The target was an ABC transporter domain-containing protein from Aureispira.

Target sequence: MLNIKNLTVSYQKDRILNALNIEFKAGEIHGILGMNGAGKSTFFNSICGLKSIDSGECLYQNEWVNSDHISFMQTHTYFYPYMKGIEYLQLIGKQNPTFDPHHWNQIFELPLNQLVENYSTGMKKKLVFIGVLAQDRPILILDEPFNGVDIESNEKIIQILDYLRKKGRSILLSSHIIHSLTDCCDKVSYLKNGVFARTYLQEDFNELQILVKELVRQDVADVLDALD

Starting minibinder sequence: MRDFRDFVKILDEVEESKENGEDSEESAVEIVEKIIEKAEEEGPDLDVDMLFHLLQQVLREYSSDEEENYEAQRAIREFFERILKKRRRER

Structure prediction before any mutation:
Amino acid sequence: MLNIKNLTVSYQKDRILNALNIEFKAGEIHGILGMNGAGKSTFFNSICGLKSIDSGECLYQNEWVNSDHISFMQTHTYFYPYMKGIEYLQLIGKQNPTFDPHHWNQIFELPLNQLVENYSTGMKKKLVFIGVLAQDRPILILDEPFNGVDIESNEKIIQILDYLRKKGRSILLSSHIIHSLTDCCDKVSYLKNGVFARTYLQEDFNELQILVKELVRQDVADVLDALD
Amino acid sequence: MRDFRDFVKILDEVEESKENGEDSEESAVEIVEKIIEKAEEEGPDLDVDMLFHLLQQVLREYSSDEEENYEAQRAIREFFERILKKRRRER
Repeated sequence: MLNIKNLTVSYQKDRILNALNIEFKAGEIHGILGMNGAGKSTFFNSICGLKSIDSGECLYQNEWVNSDHISFMQTHTYFYPYMKGIEYLQLIGKQNPTFDPHHWNQIFELPLNQLVENYSTGMKKKLVFIGVLAQDRPILILDEPFNGVDIESNEKIIQILDYLRKKGRSILLSSHIIHSLTDCCDKVSYLKNGVFARTYLQEDFNELQILVKELVRQDVADVLDALD
Repeated sequence: MRDFRDFVKILDEVEESKENGEDSEESAVEIVEKIIEKAEEEGPDLDVDMLFHLLQQVLREYSSDEEENYEAQRAIREFFERILKKRRRER
């Protein structure tokens, strides 16, 4: 169990996360919904130890969560000049000597001996996802994993995540697209104003979809009214 | 558990300097070089994937233009090439 207690994080003097509380269970896919700028990446970076926190605790099984617990996929990955796909996987899989990049790549069929700079955005995301699998850790944190990936490959990713959930992994994933979350998650938590306003279970996903539709309607209405 | 906080402190110090209005802002290349220097002091037990992610954050947040970003990327590539070659030799 990953347990986040009273997490407060500021960026450039702005409070982004505001005494936030949430727990993530083994064997669950837990979605995080938030508008761009709501603090999803700040939240993930804080848990991963990549961002200093003002206060609070991030505990895995009652100890501070650390890099041995987490495989992290960031929203955007820079690949260095002249880096081949296989070289990326060798780098990220350093700590797992049993990792065979060709095993997982049977599913995605990426050209591992070619330069990553020649990959599409979707191919780059699939490569990073294979890197997450290579680390084989109990917690997977996936920031916008479906964005820019073709429909067939997204279905493959979902099937792999379902497999890992059944093996007892804890999976956190973010999206700004509600349909992507409701298709694969056991529950979805809505990040707003630095806190999780509500957690929706699968039986409540219709309410979540109605909420998102109303928020979009209100934003559009406010702009149209101002144009008068 | 390896204490990665010392690497994050490098970024905290950069932010403190900006808030105090001291010298000109450090470039992404300079920040990358500080992180690499510290990583080489730590030796072969580096947390390579966490280091990779921290360097991604530097590229995203501290590059002023595409040319500076690319130069920082080259410095990082040369560092990771050395790490990969060391693993091969140890076998």

All structures and outcomes below were computed by a predictive model, and none was checked by experiment.

The first mutant carried D49Q, in helix 3 of the binder. In the starting design, D49 formed a hydrogen bond with target Q135 and a salt bridge with target R137. The replacement was predicted to strengthen binding, and this mutant became the current lead. Q49 hydrogen-bonded to the backbone of target F72 and lay against I92 and Q135. Binder D47 took over the salt bridge to R137, binder R2 reached target D68, and the backbone of binder D45 bonded to target Q95, while contacts of binder F52, L54 and N69 with target T77, L50 and Y78, respectively, were lost. A longer, uncharged side chain may have suited this partly hydrophobic spot better, although the surrounding shifts could also have contributed.

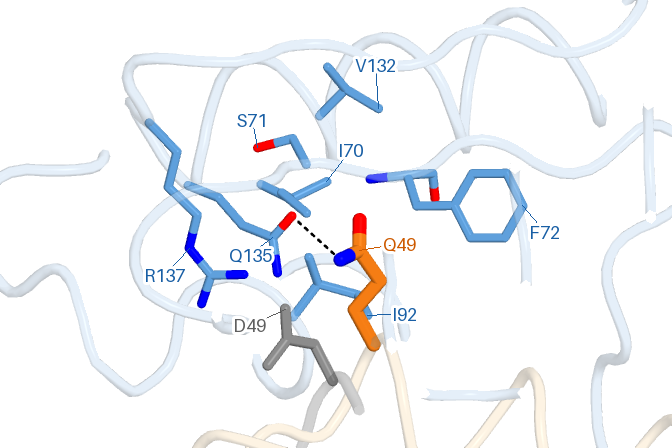
Binder D49Q near target F72, I92, Q135 and R137, with the old side chain in gray, the new one in orange and target residues in blue. Each close-up shows one of several predicted models, with close polar atoms joined by dashes; the text goes by what most predictions agree on, which may be fewer bonds.

Next came H53N, also in helix 3. Binder H53 rested against target L50, F72 and Q74, hydrogen-bonding to Q74 and to the F72 backbone. Predicted binding stayed about the same, and the current lead was kept. N53 still touched L50 and Q74 but made neither hydrogen bond. Binder Q49 also lost its hold on target F72 and Q135, and binder Q56 its bond to the target Y78 backbone, which suggested that these links were dispensable.

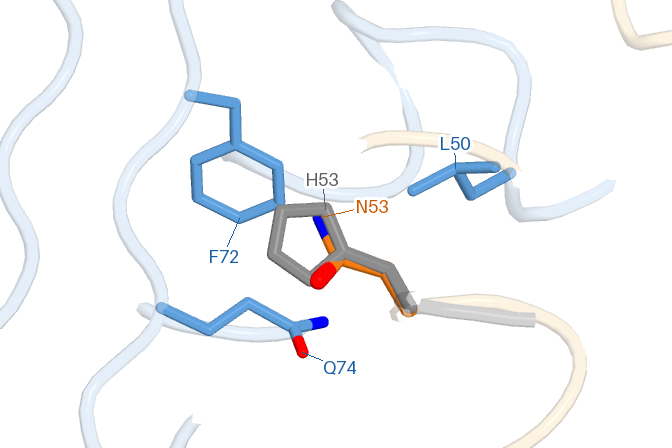
Binder H53N beside target L50, F72 and Q74.

I83V shortened a side chain in binder helix 4 that lay against target L91 and K94. By the model, the mutant was about as likely to bind as the current lead, and it was not carried forward. V83 kept L91 but no longer reached K94, and the bond from binder Q56 to the target Y78 backbone was again absent. Valine probably preserved enough of the hydrophobic contact with L91.

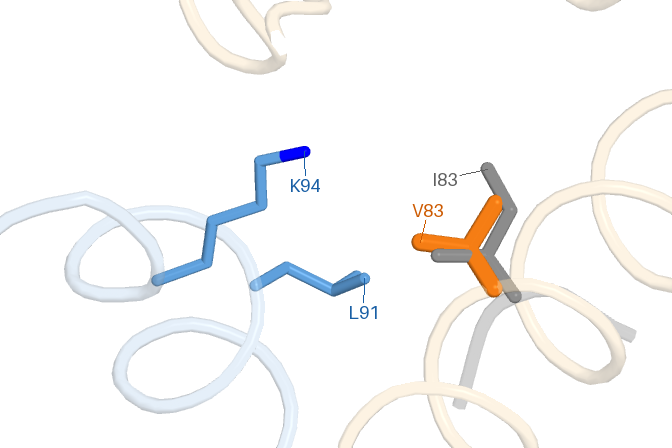
Binder I83V with target L91 and K94.

E19N/P44E paired replacements in binder helix 1 and a loop. E19 only grazed target Q12 and K13, whereas the P44 backbone hydrogen-bonded to target K94 and Q95. The pair brought no clear predicted gain or loss and was set aside. N19 had no stable partner, and E44 retained the backbone bond to K94 alone. Bonds made by the main chain can survive a change of side chain, which may explain the tolerance at position 44.

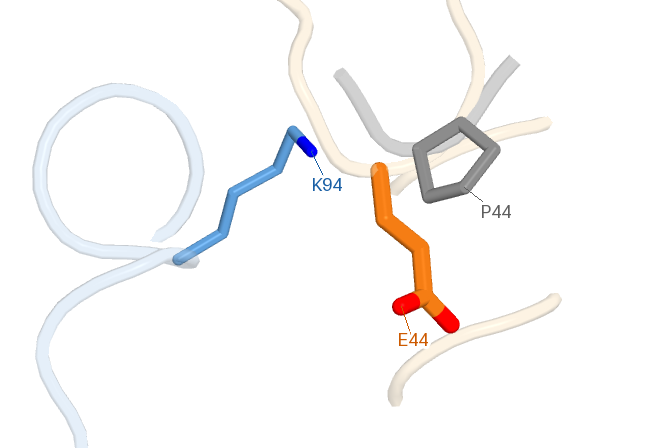
Binder P44E next to target K94.

In F52T/R88D, the residues replaced were F52 of binder helix 3, which leaned on target Y80 and M83, and R88 of helix 4, which formed a salt bridge with target E87. Modelled binding was essentially unchanged, so the current lead stood. T52 merely brushed target Y78, and D88 made no lasting contact. Binder I76 also lost target Y80, and binder Q56 its bond to the Y78 backbone. The contacts did not explain why giving up both an aromatic ring and a salt bridge cost so little.

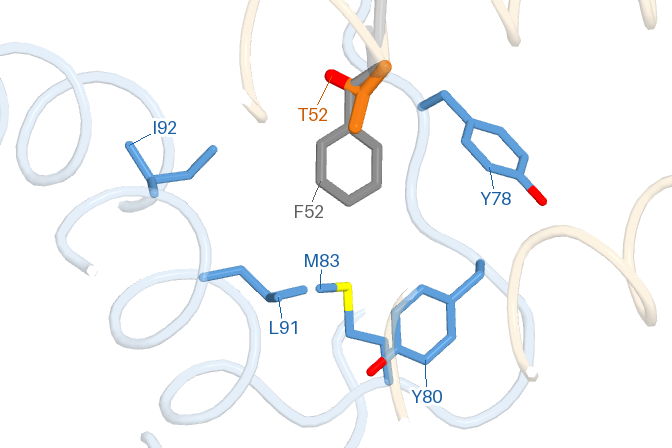
Binder F52T among target Y78, Y80, M83, L91 and I92.

H53A removed the binder ring that touched target L50 and hydrogen-bonded to target F72 and Q74. The prediction was level with that for the current lead, and histidine stayed. A53 touched only L50, and binder Q56 lost its bond to the target Y78 backbone. As with asparagine, the result implied that the histidine's hydrogen bonds added little on balance.

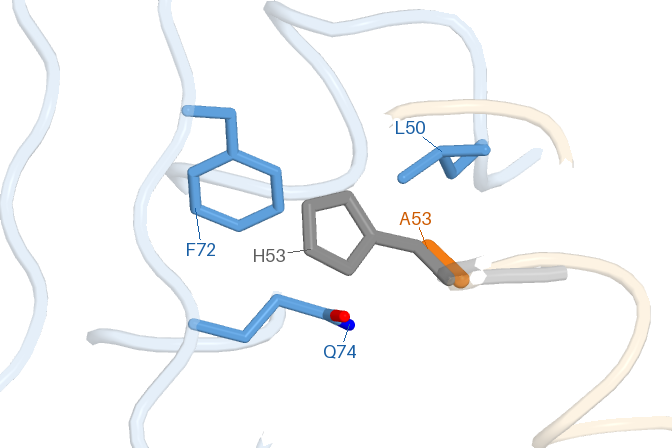
Binder H53A facing target L50, F72 and Q74.

The next mutant was D47P/I76E. D47, in the binder loop before helix 3, hydrogen-bonded to target S67 and formed a salt bridge with R137, while I76 in helix 4 sat against target Y78 and Y80. Together the replacements were predicted to weaken binding, and neither was kept. P47 hardly reached S67, and E76 had no steady partner. The backbone bond to target Q95 passed from binder D45 to L46, and binder R5 and L84 picked up target W64 and Q90, respectively. The loss could have come from removing the charge partner of R137, from stiffening the loop, or from putting a carboxylate where a hydrophobic side chain had met the tyrosines. Neither replacement was tested alone.

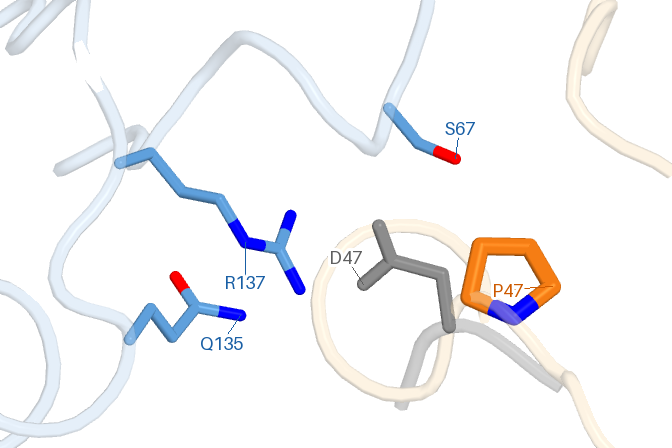
Binder D47P near target S67, Q135 and R137.

V8L enlarged a side chain in binder helix 1 that touched target L50. It made no appreciable difference to predicted binding and was not adopted. L8 kept L50 and extended to target K51 and S52. Those added neighbours were polar loop residues, which probably offered a leucine little extra hydrophobic surface to bury.

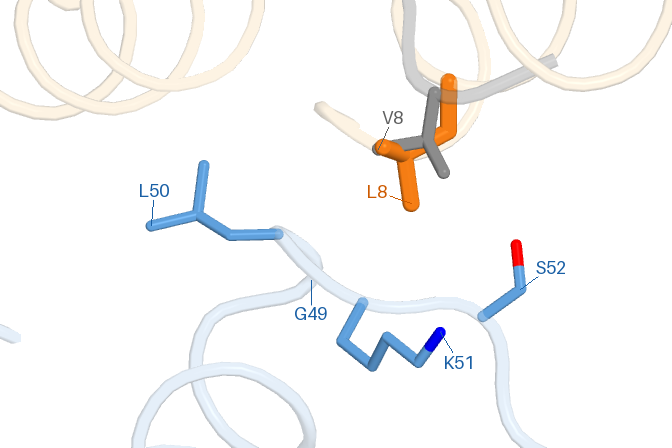
Binder V8L along target G49, L50, K51 and S52.

With H53F, a nonpolar ring replaced the binder histidine that met target L50, F72 and Q74. The model found the mutant neither more nor less likely to bind, leaving the current lead in place. F53 lay against target N45, L50 and Q74 without hydrogen bonds. Binder L54 regained target L50, and binder Q56 lost its bond to the target Y78 backbone. Histidine, asparagine, alanine and phenylalanine all touched L50 and all fared alike, so the position appeared to demand no particular size or polarity.

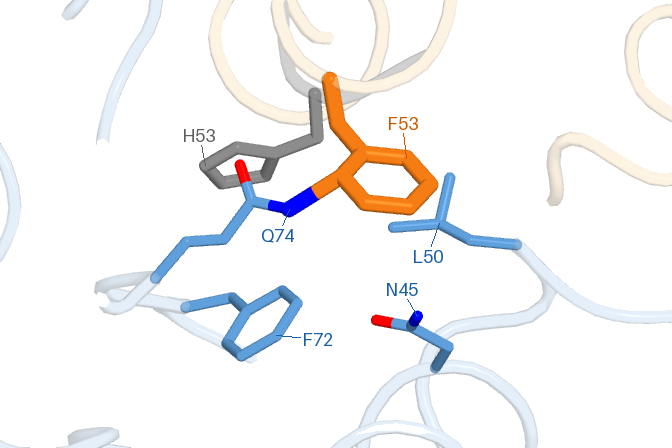
Binder H53F with target N45, L50, F72 and Q74.

R5Q took a positive charge from binder helix 1, where R5 made only glancing contact with target G49. Predicted binding held steady, and the replacement was dropped. Q5 had no stable contact. Nearby, binder M1 settled against target C48, S67 and I70, while binder R2 lost its salt bridge to target D68. The binder's N-terminus seemed able to adopt different arrangements of similar value.

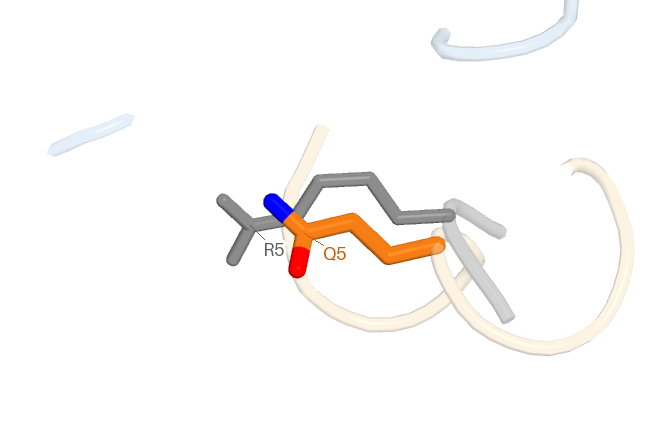
Binder R5Q, with no target residue close enough to be drawn.

Q56H/E61R altered binder Q56, in helix 3, which hydrogen-bonded to the backbone of target H76 and Y78 and lay along T77 and Y78, and binder E61, which skimmed target Y11. There was no evident change in modelled binding, and the current lead was retained. H56 touched Y78 without the backbone bonds, and R61 found no steady partner. Unless the replacements offset each other, the hydrogen bonds of Q56 were worth little.

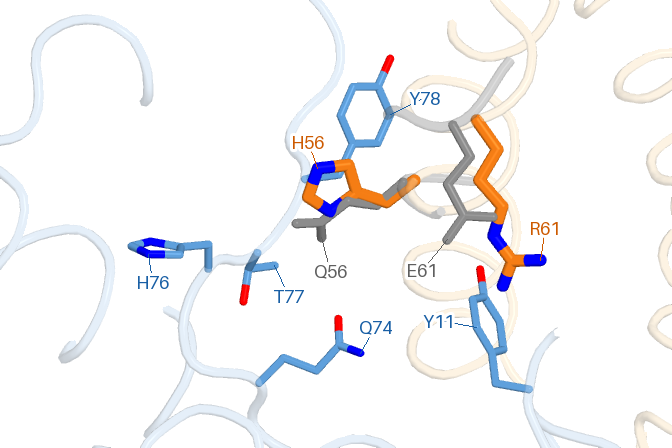
Binder Q56H/E61R with target Y11, Q74, H76, T77 and Y78.

R87K exchanged one basic residue for another in binder helix 4. R87 hydrogen-bonded to the backbone of target Q90 and rested against Q90 and K94. The mutant was predicted to bind about as well as the current lead and went no further. K87 preserved the hydrogen bond but not the other contacts, so lysine's amino group was apparently an adequate substitute as a donor.

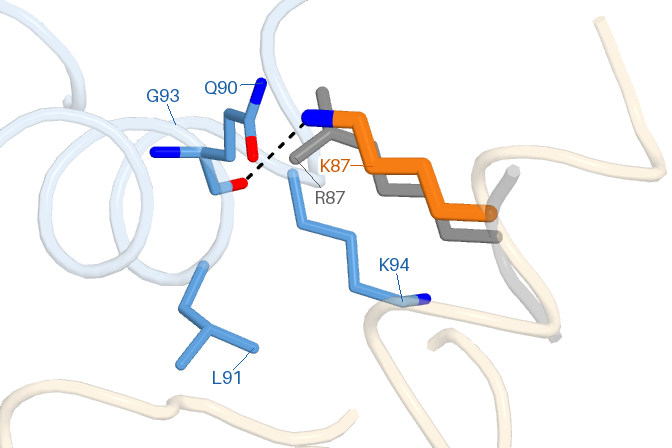
Binder R87K beside target Q90, L91, G93 and K94.

E19Q neutralized the glutamate in binder helix 1 that lightly touched target Q12 and K13. The predicted effect was negligible, and E19 remained. Q19 made no lasting contact, and binder R2 lay less closely against target D68. Together with the earlier asparagine, this suggested that position 19 was too peripheral to matter much.

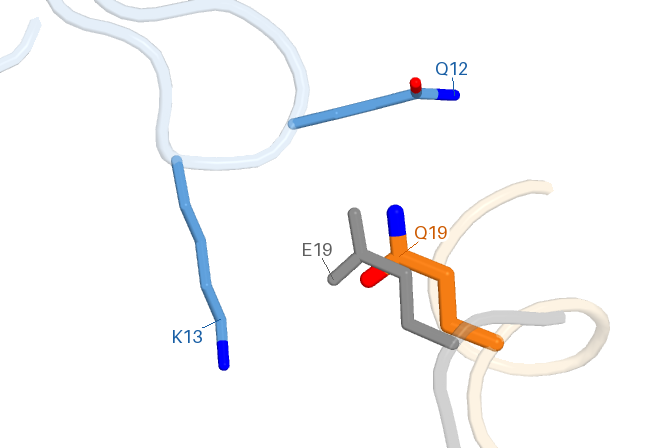
Binder E19Q near target Q12 and K13.

R2E reversed a charge in the binder's N-terminal loop, where R2 lay against target D68 and formed a salt bridge with it. By the model, the likelihood of binding hardly moved, and the current lead stayed. E2 had no stable contact with the target. A flexible terminus could probably turn the new carboxylate away from D68, and salt bridges exposed to water often contribute little.

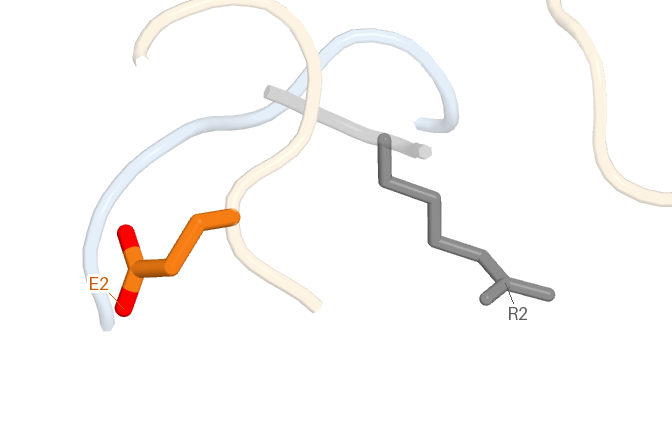
Binder R2E, with the old binder laid onto the new pose and no target residue near enough to be drawn.

R2K/P44E changed two binder loop residues: R2, the salt-bridge partner of target D68, and P44, whose backbone bonded to target K94 and Q95. The combination was neutral for predicted binding and was not taken forward. K2 kept the salt bridge and added a backbone bond to target S67. E44 formed a salt bridge with K94 and kept the backbone bond to Q95, while binder Q56 lost its bond to the target Y78 backbone. The new polar links may only have repaid the cost of displacing water.

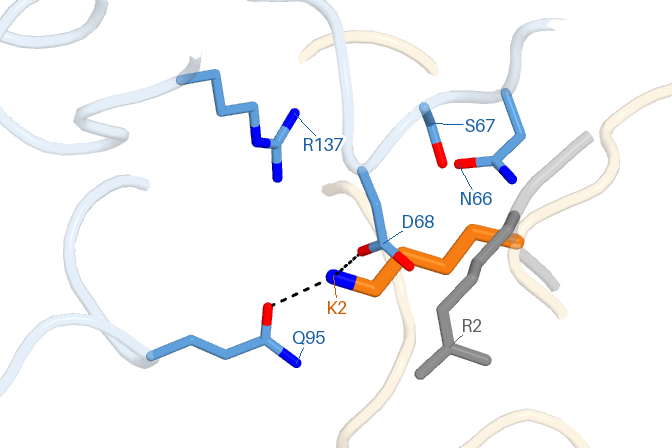
Binder R2K with target N66, S67, D68, Q95 and R137.

M50R/Q73M followed. M50, in binder helix 3, nestled among target C48, L50, S67 and I70. Q73, in helix 4, hydrogen-bonded to target Y78 and touched both Y78 and P81. This mutant was less likely to bind, by the model, and was discarded. R50 hydrogen-bonded to the backbone of C48 and S67, but it lost I70 and brought its positive charge close to target R137. M73 kept only P81. Placing a charge in a largely hydrophobic site beside a like charge was a plausible cause, but it could not be separated from the loss of the Y78 contact.

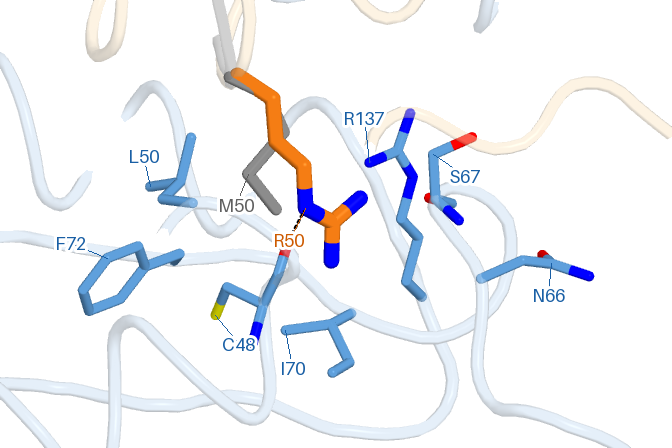
Binder M50R among target C48, L50, S67, I70, F72 and R137.

R2Y put an aromatic ring in place of the binder arginine paired with target D68. Computed binding remained comparable to that of the current lead, which was kept. Y2 just brushed target S67, binder R5 gained a hydrogen bond to the target V65 backbone, and binder Q56 lost its bond to the target Y78 backbone. With basic, acidic and aromatic residues all tolerated, the side chain at position 2 seemed unimportant.

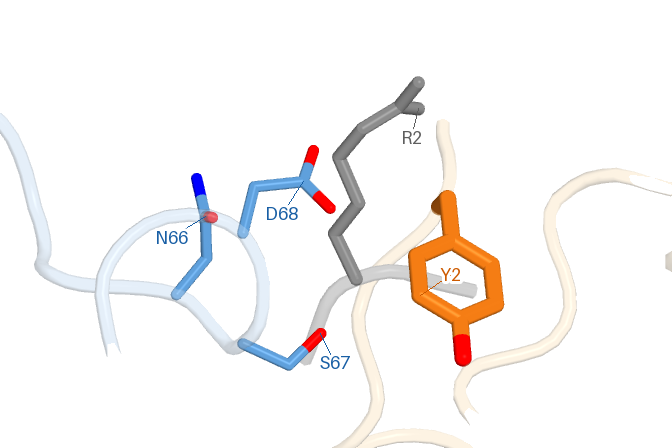
Binder R2Y next to target N66, S67 and D68.

V48N/Q56G made two replacements in binder helix 3. V48 sat against target L91 and I92, and Q56 lay along target T77 and Y78, bonding to the backbone of H76 and Y78. The result was a predicted gain, and the mutant became the current lead. N48 hydrogen-bonded to the backbone of L91, G56 scarcely reached Y78, and binder Q49 lost its bond to the target F72 backbone. Asparagine may have satisfied a free carbonyl near the end of a target helix. Glycine may instead have made room around Y78, giving up bonds that had already looked dispensable. Neither replacement was tried alone, so the credit could not be assigned.

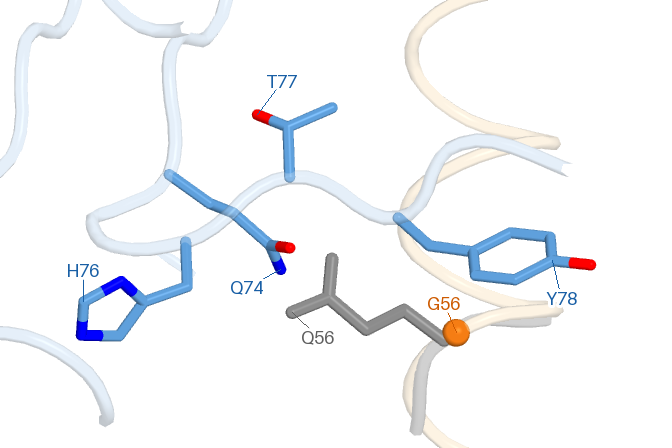
Binder Q56G near target Q74, H76, T77 and Y78.

The best design overall was V48N/D49Q/Q56G, which by the model was far more likely to bind than the starting design and had a confidently predicted interface.

Final sequence: MRDFRDFVKILDEVEESKENGEDSEESAVEIVEKIIEKAEEEGPDLDNQMLFHLLGQVLREYSSDEEENYEAQRAIREFFERILKKRRRER

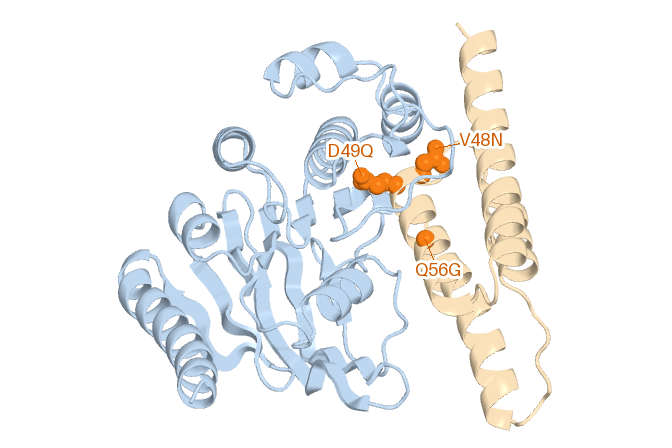
The whole final complex, with the target in pale blue, the binder in pale orange and the replacements V48N/D49Q/Q56G as orange spheres.

Taken together, the predictions favored an interface carried by binder helices 3 and 4, with neutral amides at the start of helix 3. Glutamine at 49, the only replacement to give a predicted gain by itself, ended up hydrogen-bonded to target Y88 and against I92 and Q135. Asparagine at 48, bonded to the target L91 backbone, was favored in combination with glycine at 56. On the evidence of paired replacements, the model also preferred keeping an acidic residue at binder position 47 for target R137, a hydrophobic one at 50 for target C48, L50 and I70, a hydrogen-bonding one at 73 for target Y78, and a hydrophobic one at 76 for target Y78 and Y80. Binder F52 and F80 also covered target Y80 and L91, although threonine at 52 was tolerated in an earlier lead and F80 was never varied.

The combinations to avoid were proline at 47 with glutamate at 76, and arginine at 50 with methionine at 73, each of which put a charge at a hydrophobic contact and removed a polar link. Binder positions 2, 5, 8, 19, 44, 53, 61, 83, 87 and 88 accepted the replacements tried, and extra contacts there brought no predicted gain.